# Designing a nanobody against an archaeal acyl carrier protein

Target, acyl carrier protein: MTLDEEFKKQTVQLIEQTLELYKSAGVSPRIGEVWDVKNIGDFLCGFFVGEMVGSALSAFQVYHHREPTADEHMEIVNLVENYSKLIQEFFAKFN

Starting nanobody, numbered sequentially along the chain: QVQLVESGGALVQPGGSLRLSCAASGFAVSDYVMRWYRQAPGKEREWVAGMGVNPRLTSYEDSVKGRFTISRDDARNTVYLQMNSLKPEDTAVYYCNVYIDRDYWGQGTQVTVSS

All structures and effects on binding here come from a prediction model, so they are plausible guesses rather than measurements.

## S59H + Y99N

Problem: The binder's S59, in CDR2, rests against the target's L86 and E89. Its Y99, in CDR3, hydrogen-bonds to N78 and leans on N82. What happens when both change?

Solution: The calculation disfavors this mutant, and the starting design stays. The model cannot place the mutant reliably. Histidine may crowd its site, or asparagine may be too short to replace the ring.

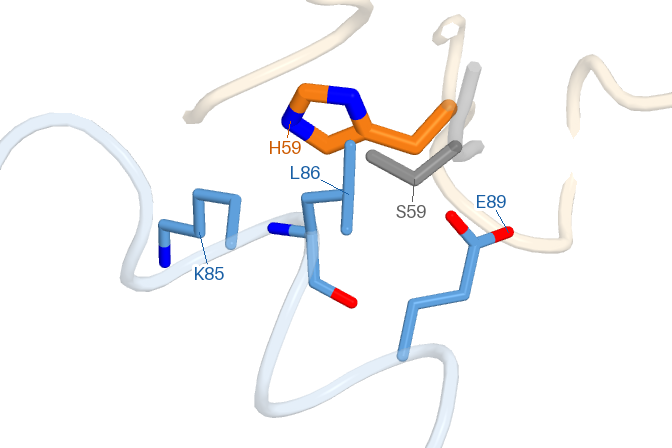
S59H near the target's K85, L86 and E89, with the old side chain gray, the new one orange and target residues blue. These views use one predicted model apiece and draw its polar contacts as dashes; only those that persist from model to model count as bonds in the text.

## G52L

Problem: G52, in the binder's CDR2, just grazes the target's E16, Y83 and L86. How does leucine fare here?

Solution: The mutant is expected to be a much weaker binder and is dropped. No dependable binding arrangement emerges. Glycine has no side chain, so the likely reason is that leucine lacks room or distorts the loop.

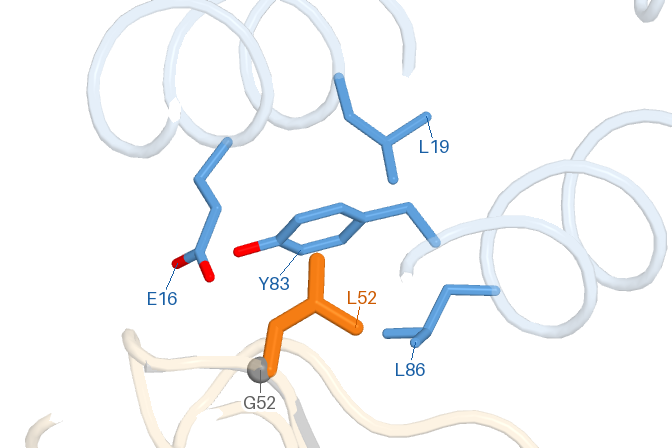
G52L laid onto the earlier design's pose, with the target's E16, L19, Y83 and L86.

## R56K

Problem: The binder's R56, in CDR2, only brushes the target's E20. Does it matter which positive residue sits here?

Solution: The modelled interaction is essentially unchanged, so the starting design remains. K56 makes no lasting contact with the target, and the arginine probably contributes little.

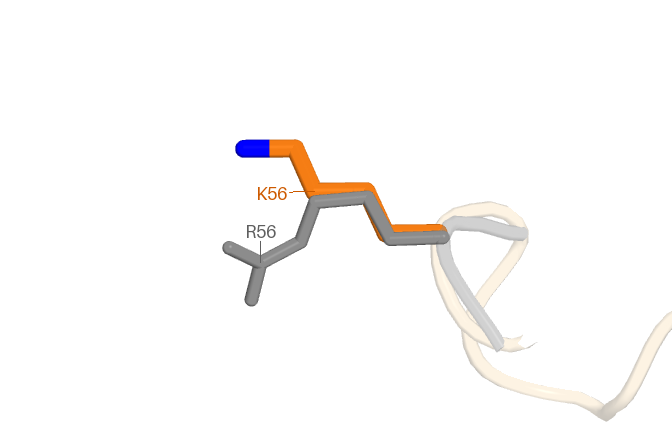
R56K, with no target residue close enough to be drawn.

## V33L + R56K

Problem: V33, in the binder's CDR1, lies against the target's Y83, while R56 skims E20. What does a longer side chain at 33 do alongside the lysine?

Solution: The calculation strongly favors this mutant, which becomes the best design so far. L33 reaches N82 and L86 as well as Y83, and K56 stays off the target. The binder also gains a salt bridge from D31 to the target's K9 and a hydrogen bond from S59 to E89, while its V53 moves from V12 to E16. Because R56K alone makes little difference, leucine probably brings the gain by covering more of the largely nonpolar patch.

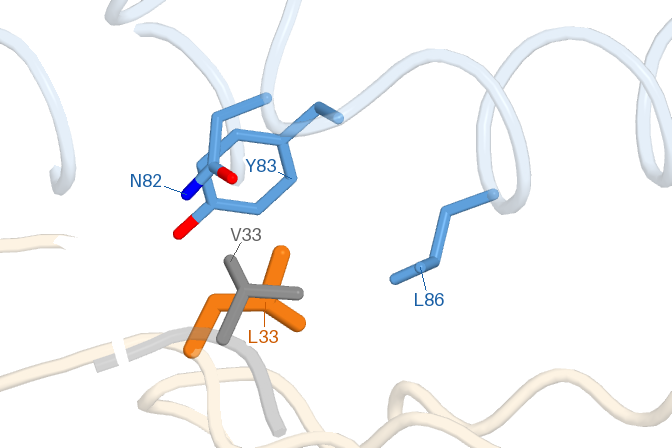
V33L with the target's N82, Y83 and L86.

## Y32D + G52S

Problem: The binder's Y32, in CDR1, hydrogen-bonds to the target's E5, and G52 sits lightly against E16. How do two small polar residues compare?

Solution: The modelled interaction gets much weaker, and neither change is kept. The mutant's position on the target is uncertain. Aspartate could repel E5, and serine adds bulk where leucine also fares poorly, but the two effects cannot be separated.

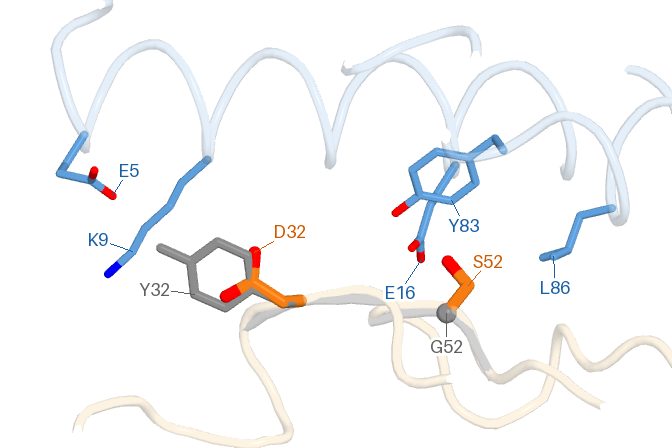
Y32D + G52S laid onto the earlier design's pose, with the target's E5, K9, E16, Y83 and L86.

## Y99R

Problem: The binder's Y99 now lies against the target's N78 and N82. What follows from trading its ring for a long, positive side chain?

Solution: A stronger binder is expected, and Y99R is carried forward. R99 rests on N82, while the binder's D31 loses its salt bridge to K9. These contacts do not explain the gain, though arginine may suit the polar, generally acidic surroundings.

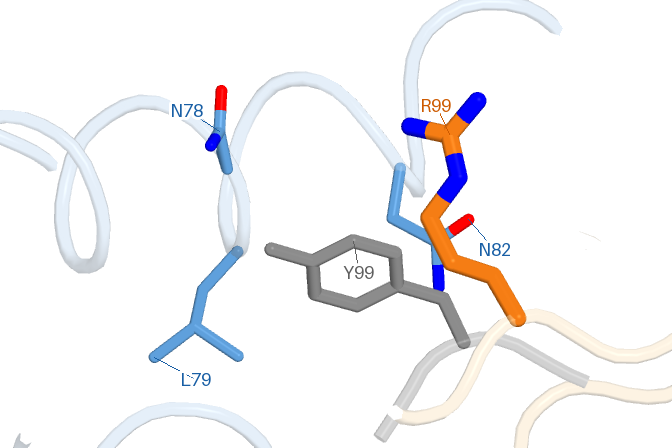
Y99R with the target's N78, L79 and N82.

## N54Q + K56P

Problem: In the binder's CDR2, the backbone of N54 hydrogen-bonds to the target's E16, and K56 has only slight contact with E20. How does the loop respond to glutamine and proline?

Solution: This pair is heavily disfavored by the calculation and is set aside. The model finds no convincing placement. Proline restricts the backbone, and asparagine often supports tight turns, so either change could disturb the loop that meets E16.

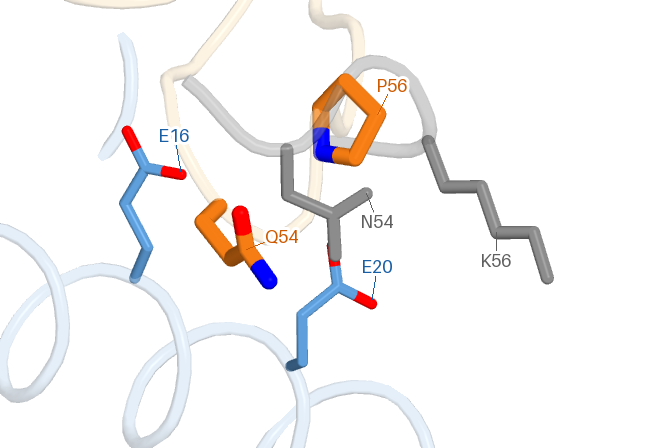
N54Q + K56P laid onto the earlier design's pose, with the target's E16 and E20.

## R35N + L57H

Problem: The binder's R35, at the end of CDR1, hydrogen-bonds to both the backbone and side chain of the target's N82. Its L57, in CDR2, covers E16, L19, E20 and L86. What do asparagine and histidine offer?

Solution: The prediction is a much weaker binder, so the best design so far stands. N35 no longer holds N82. H57 hydrogen-bonds to E16 and E20 and still meets L86, but leaves L19, and the binder's D31 regains its salt bridge. New polar bonds may not repay the lost nonpolar contact, although R35N could also be responsible.

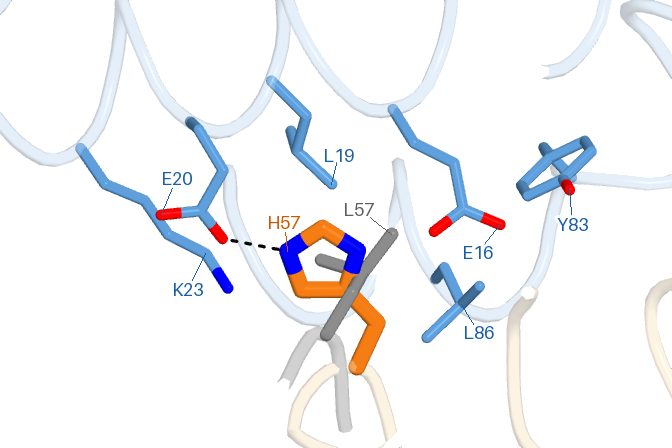
L57H with the target's E16, L19, E20, K23, Y83 and L86.

## G52A + R99Y

Problem: The binder's G52 grazes the target's E16, and R99 rests on N82. What happens with a methyl group at 52 and tyrosine back at 99?

Solution: The modelled interaction weakens sharply, and the mutant is discarded. A52 presses on E16 and Y99 meets N82, but the binder shifts: L33 loses the target's L86, and L57 loses both L19 and L86. Even a methyl group may push the binder off this patch, though undoing Y99R probably costs something too.

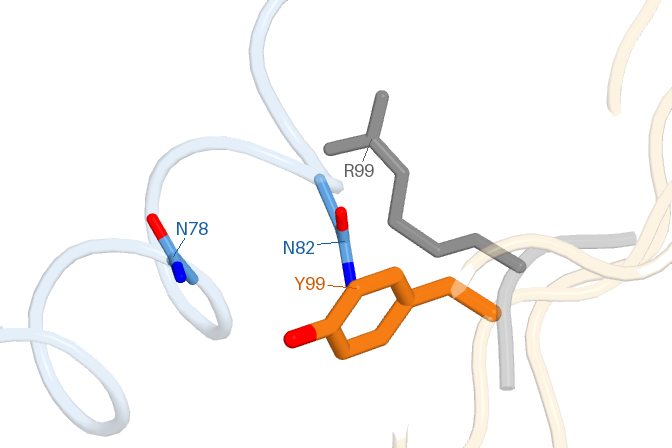
R99Y with the target's N78 and N82.

## N54Y + R99K

Problem: The binder's N54 bonds through its backbone to the target's E16, and R99 contacts N82. What is the effect of a ring at 54 and lysine at 99?

Solution: The calculation strongly disfavors the combination, which is not kept. No reliable complex is predicted. Both mutants that replace N54 fare badly, hinting that it shapes the loop, but each carries a second change.

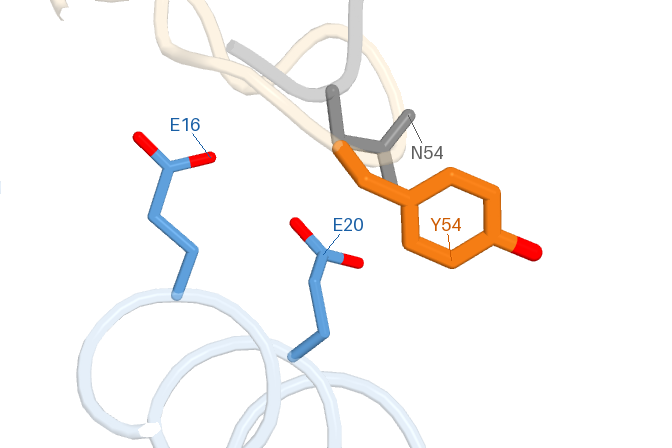
N54Y with the target's E16 and E20.

## T58K

Problem: T58, in the binder's CDR2, has no persistent contact with the target. Does lysine make a difference?

Solution: The calculation rates the two about equally, and T58 stays. K58 forms a backbone hydrogen bond to the target's K23, which apparently adds little at the edge of the interface.

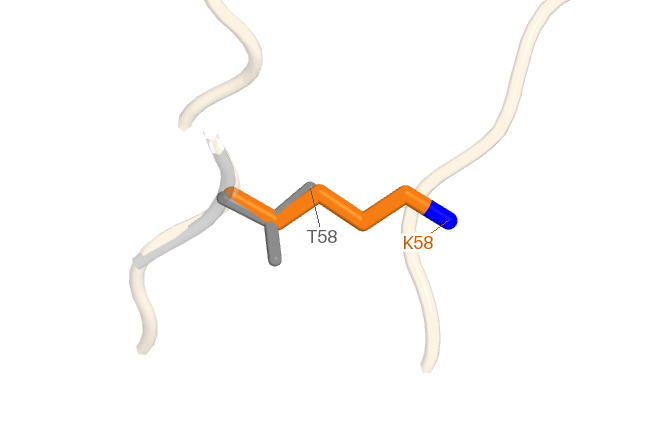
T58K, with no target residue near enough to be drawn.

## R35T + V53A

Problem: The binder's R35 hydrogen-bonds to the target's N82, and the backbone of V53, in CDR2, bonds to E16. What happens when both side chains shrink?

Solution: The modelled interaction gets stronger, making this the best design so far. T35 gives up N82, while A53 keeps the backbone bond. The binder's D31 now lies against K9 and forms a salt bridge with it, and Y32 reaches V12, although L57 leaves E20. Less bulk may let CDR1 settle closer, but neither change can be credited alone. The bonds from R35 appear dispensable, which makes L57H the likelier problem in R35N + L57H.

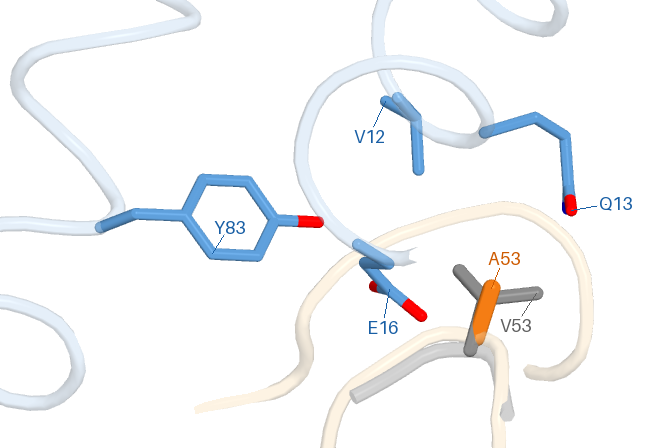
V53A with the target's V12, Q13, E16 and Y83.

## D31R

Problem: D31, in the binder's CDR1, forms a salt bridge with the target's K9. What does reversing its charge do?

Solution: This mutant is expected to bind far more weakly, and D31 is retained. R31 pairs with the target's E5 instead, and the binder's Y32 loses V12. One salt bridge evidently does not equal another: the short aspartate may hold CDR1 in a better position.

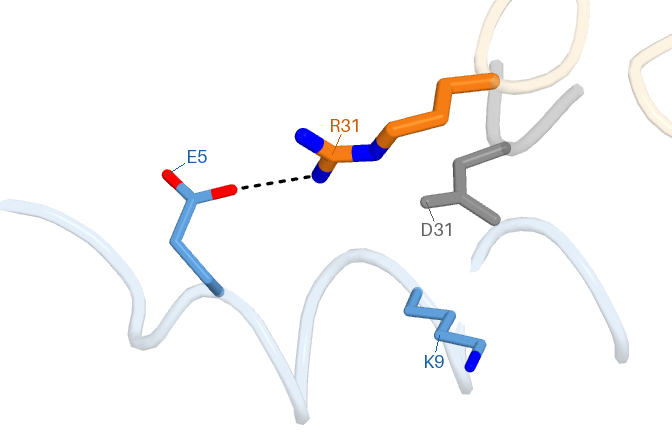
D31R with the target's E5 and K9.

## A53R + D101N

Problem: The binder's A53 bonds through its backbone to the target's E16, and D101, in CDR3, brushes K8 and E75. How do arginine and asparagine fare?

Solution: The calculation comes out strongly against the pair, so both are dropped. R53 keeps the E16 bond, touches V12 and hydrogen-bonds to the backbone of K9. The binder's N54 gains a bond to E20, but N101 sits clear of the target and Y32 loses V12. Arginine may displace Y32, though the lost charge at 101 could also matter.

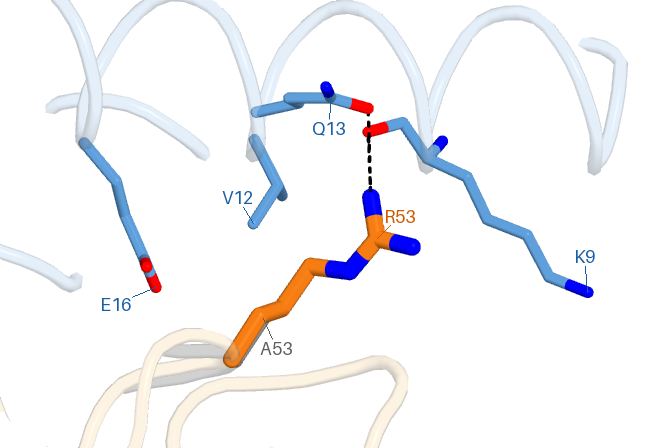
A53R with the target's K9, V12, Q13 and E16.

## L33F

Problem: The binder's L33 contacts the target's N82, Y83 and L86. How does an aromatic ring compare?

Solution: The modelled interaction becomes much weaker, and leucine stays. F33 keeps Y83 and L86 but loses N82. With valine also less favored, this site seems to select for size and shape, and a flat, rigid ring probably fits poorly.

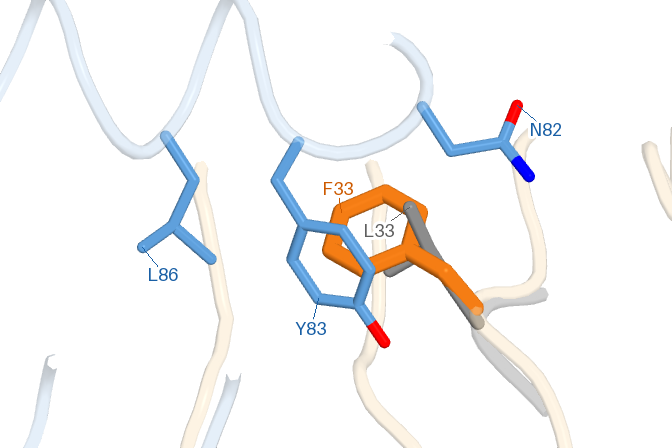
L33F with the target's N82, Y83 and L86.

## D31Q + I100E

Problem: The binder's D31 pairs with the target's K9, and I100, in CDR3, lies along K8. What results from a neutral residue at 31 and an acid at 100?

Solution: A far weaker binder is predicted, and the best design so far is unchanged. Q31 only skims V12, and E100 makes no stable contact. The binder's R99 gains a backbone bond to N82, but L33 loses that residue and D62 approaches the like-charged E89. Losing the K9 bridge plausibly hurts, as with D31R, and the target's E5 may repel E100.

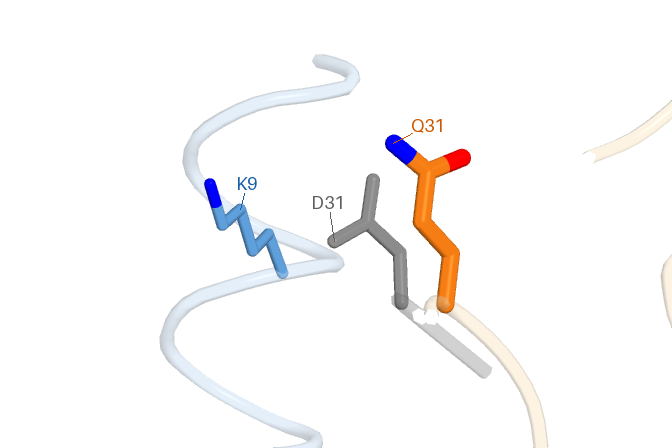
D31Q with the target's K9.

## L33W + S59R

Problem: The binder's L33 meets the target's N82, Y83 and L86, while S59 touches L86 and hydrogen-bonds to E89. What do two larger side chains do?

Solution: They are strongly disfavored by the calculation and are left behind. The model cannot settle on a placement. Tryptophan is bulkier than the already disfavored phenylalanine, so crowding at 33 is plausible, and arginine may add to it.

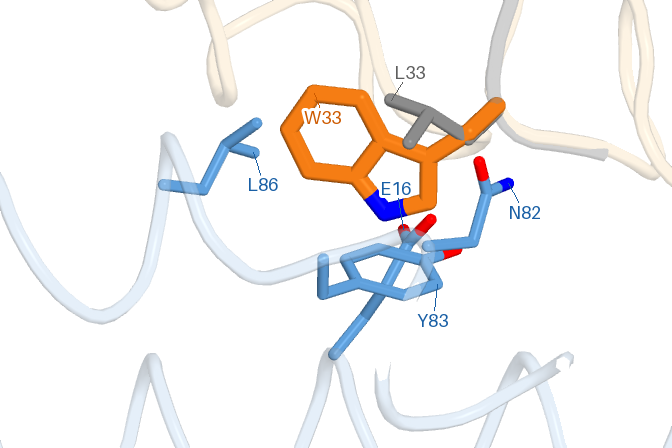
L33W laid onto the earlier design's pose, with the target's E16, N82, Y83 and L86.

## I100R

Problem: The binder's I100 lies along the target's K8. What does a positive residue do beside that lysine?

Solution: The modelled interaction strengthens, and I100R is kept. R100 still rests against K8 and forms a salt bridge with E5, while the binder's Y32 also reaches K8. The bridge probably outweighs the repulsion from K8. Unlike R31, this arginine reaches E5 without sacrificing the pairing with K9.

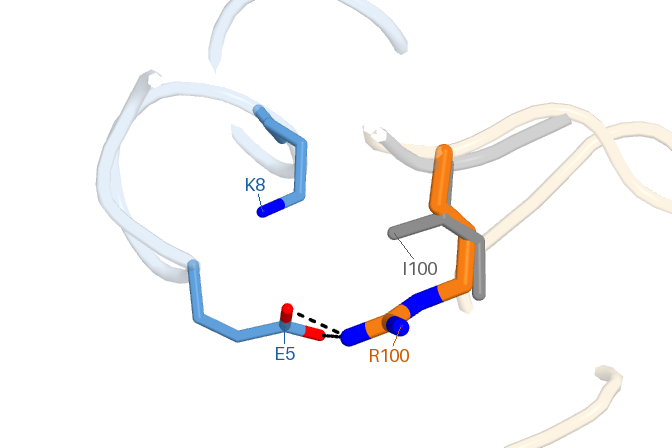
I100R with the target's E5 and K8.

## The final design

The best design overall carries V33L + R35T + V53A + R56K + Y99R + I100R. It is expected to be a much stronger binder than the starting nanobody, and its interface is predicted with confidence.

Final sequence: QVQLVESGGALVQPGGSLRLSCAASGFAVSDYLMTWYRQAPGKEREWVAGMGANPKLTSYEDSVKGRFTISRDDARNTVYLQMNSLKPEDTAVYYCNVRRDRDYWGQGTQVTVSS

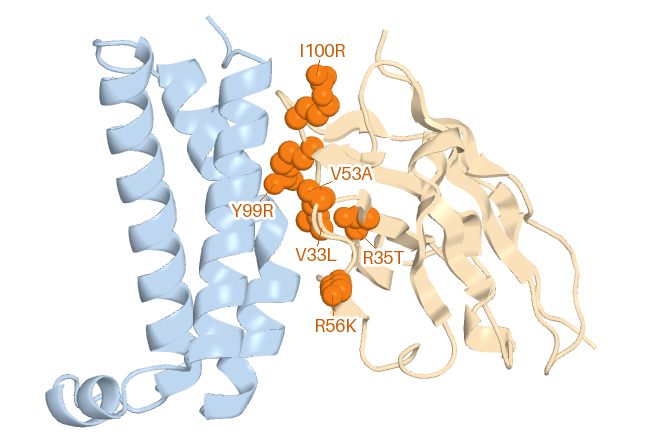
The whole final complex, with the target pale blue, the binder pale orange and the side chains that differ from the start as orange spheres.

## What this target wants from a binder

The predictions favor medium-sized aliphatic side chains against the target's helical patch around Y83 and L86. Leucine suits binder position 33 better than valine or phenylalanine, and L57 also covers L86. Nearby, the binder's small S59 bonds to E89, while framework residues K65 and W47 meet E89 and K85.

At the target's E5, K8 and K9, they favor precisely placed charges: aspartate at binder position 31 for K9 and arginine at 100 for E5, with Y32 bonding to E5 and covering K8 and V12. Arginine is also preferred at 99, against N78 and N82.

At the target's E16, they favor a compact CDR2, with G52, A53 and N54, the last two bonding through their backbones. The tested swaps at binder positions 56 and 58 matter little on their own, and 35 need not touch the target.

The predictions argue against a side chain at 52, rings at 33 and removing the acid at 31. Less certainly, because these changes come in pairs, they also disfavor bulk at 53 or 59, replacing Y32, N54 or L57, proline at 56 and an acid at 100.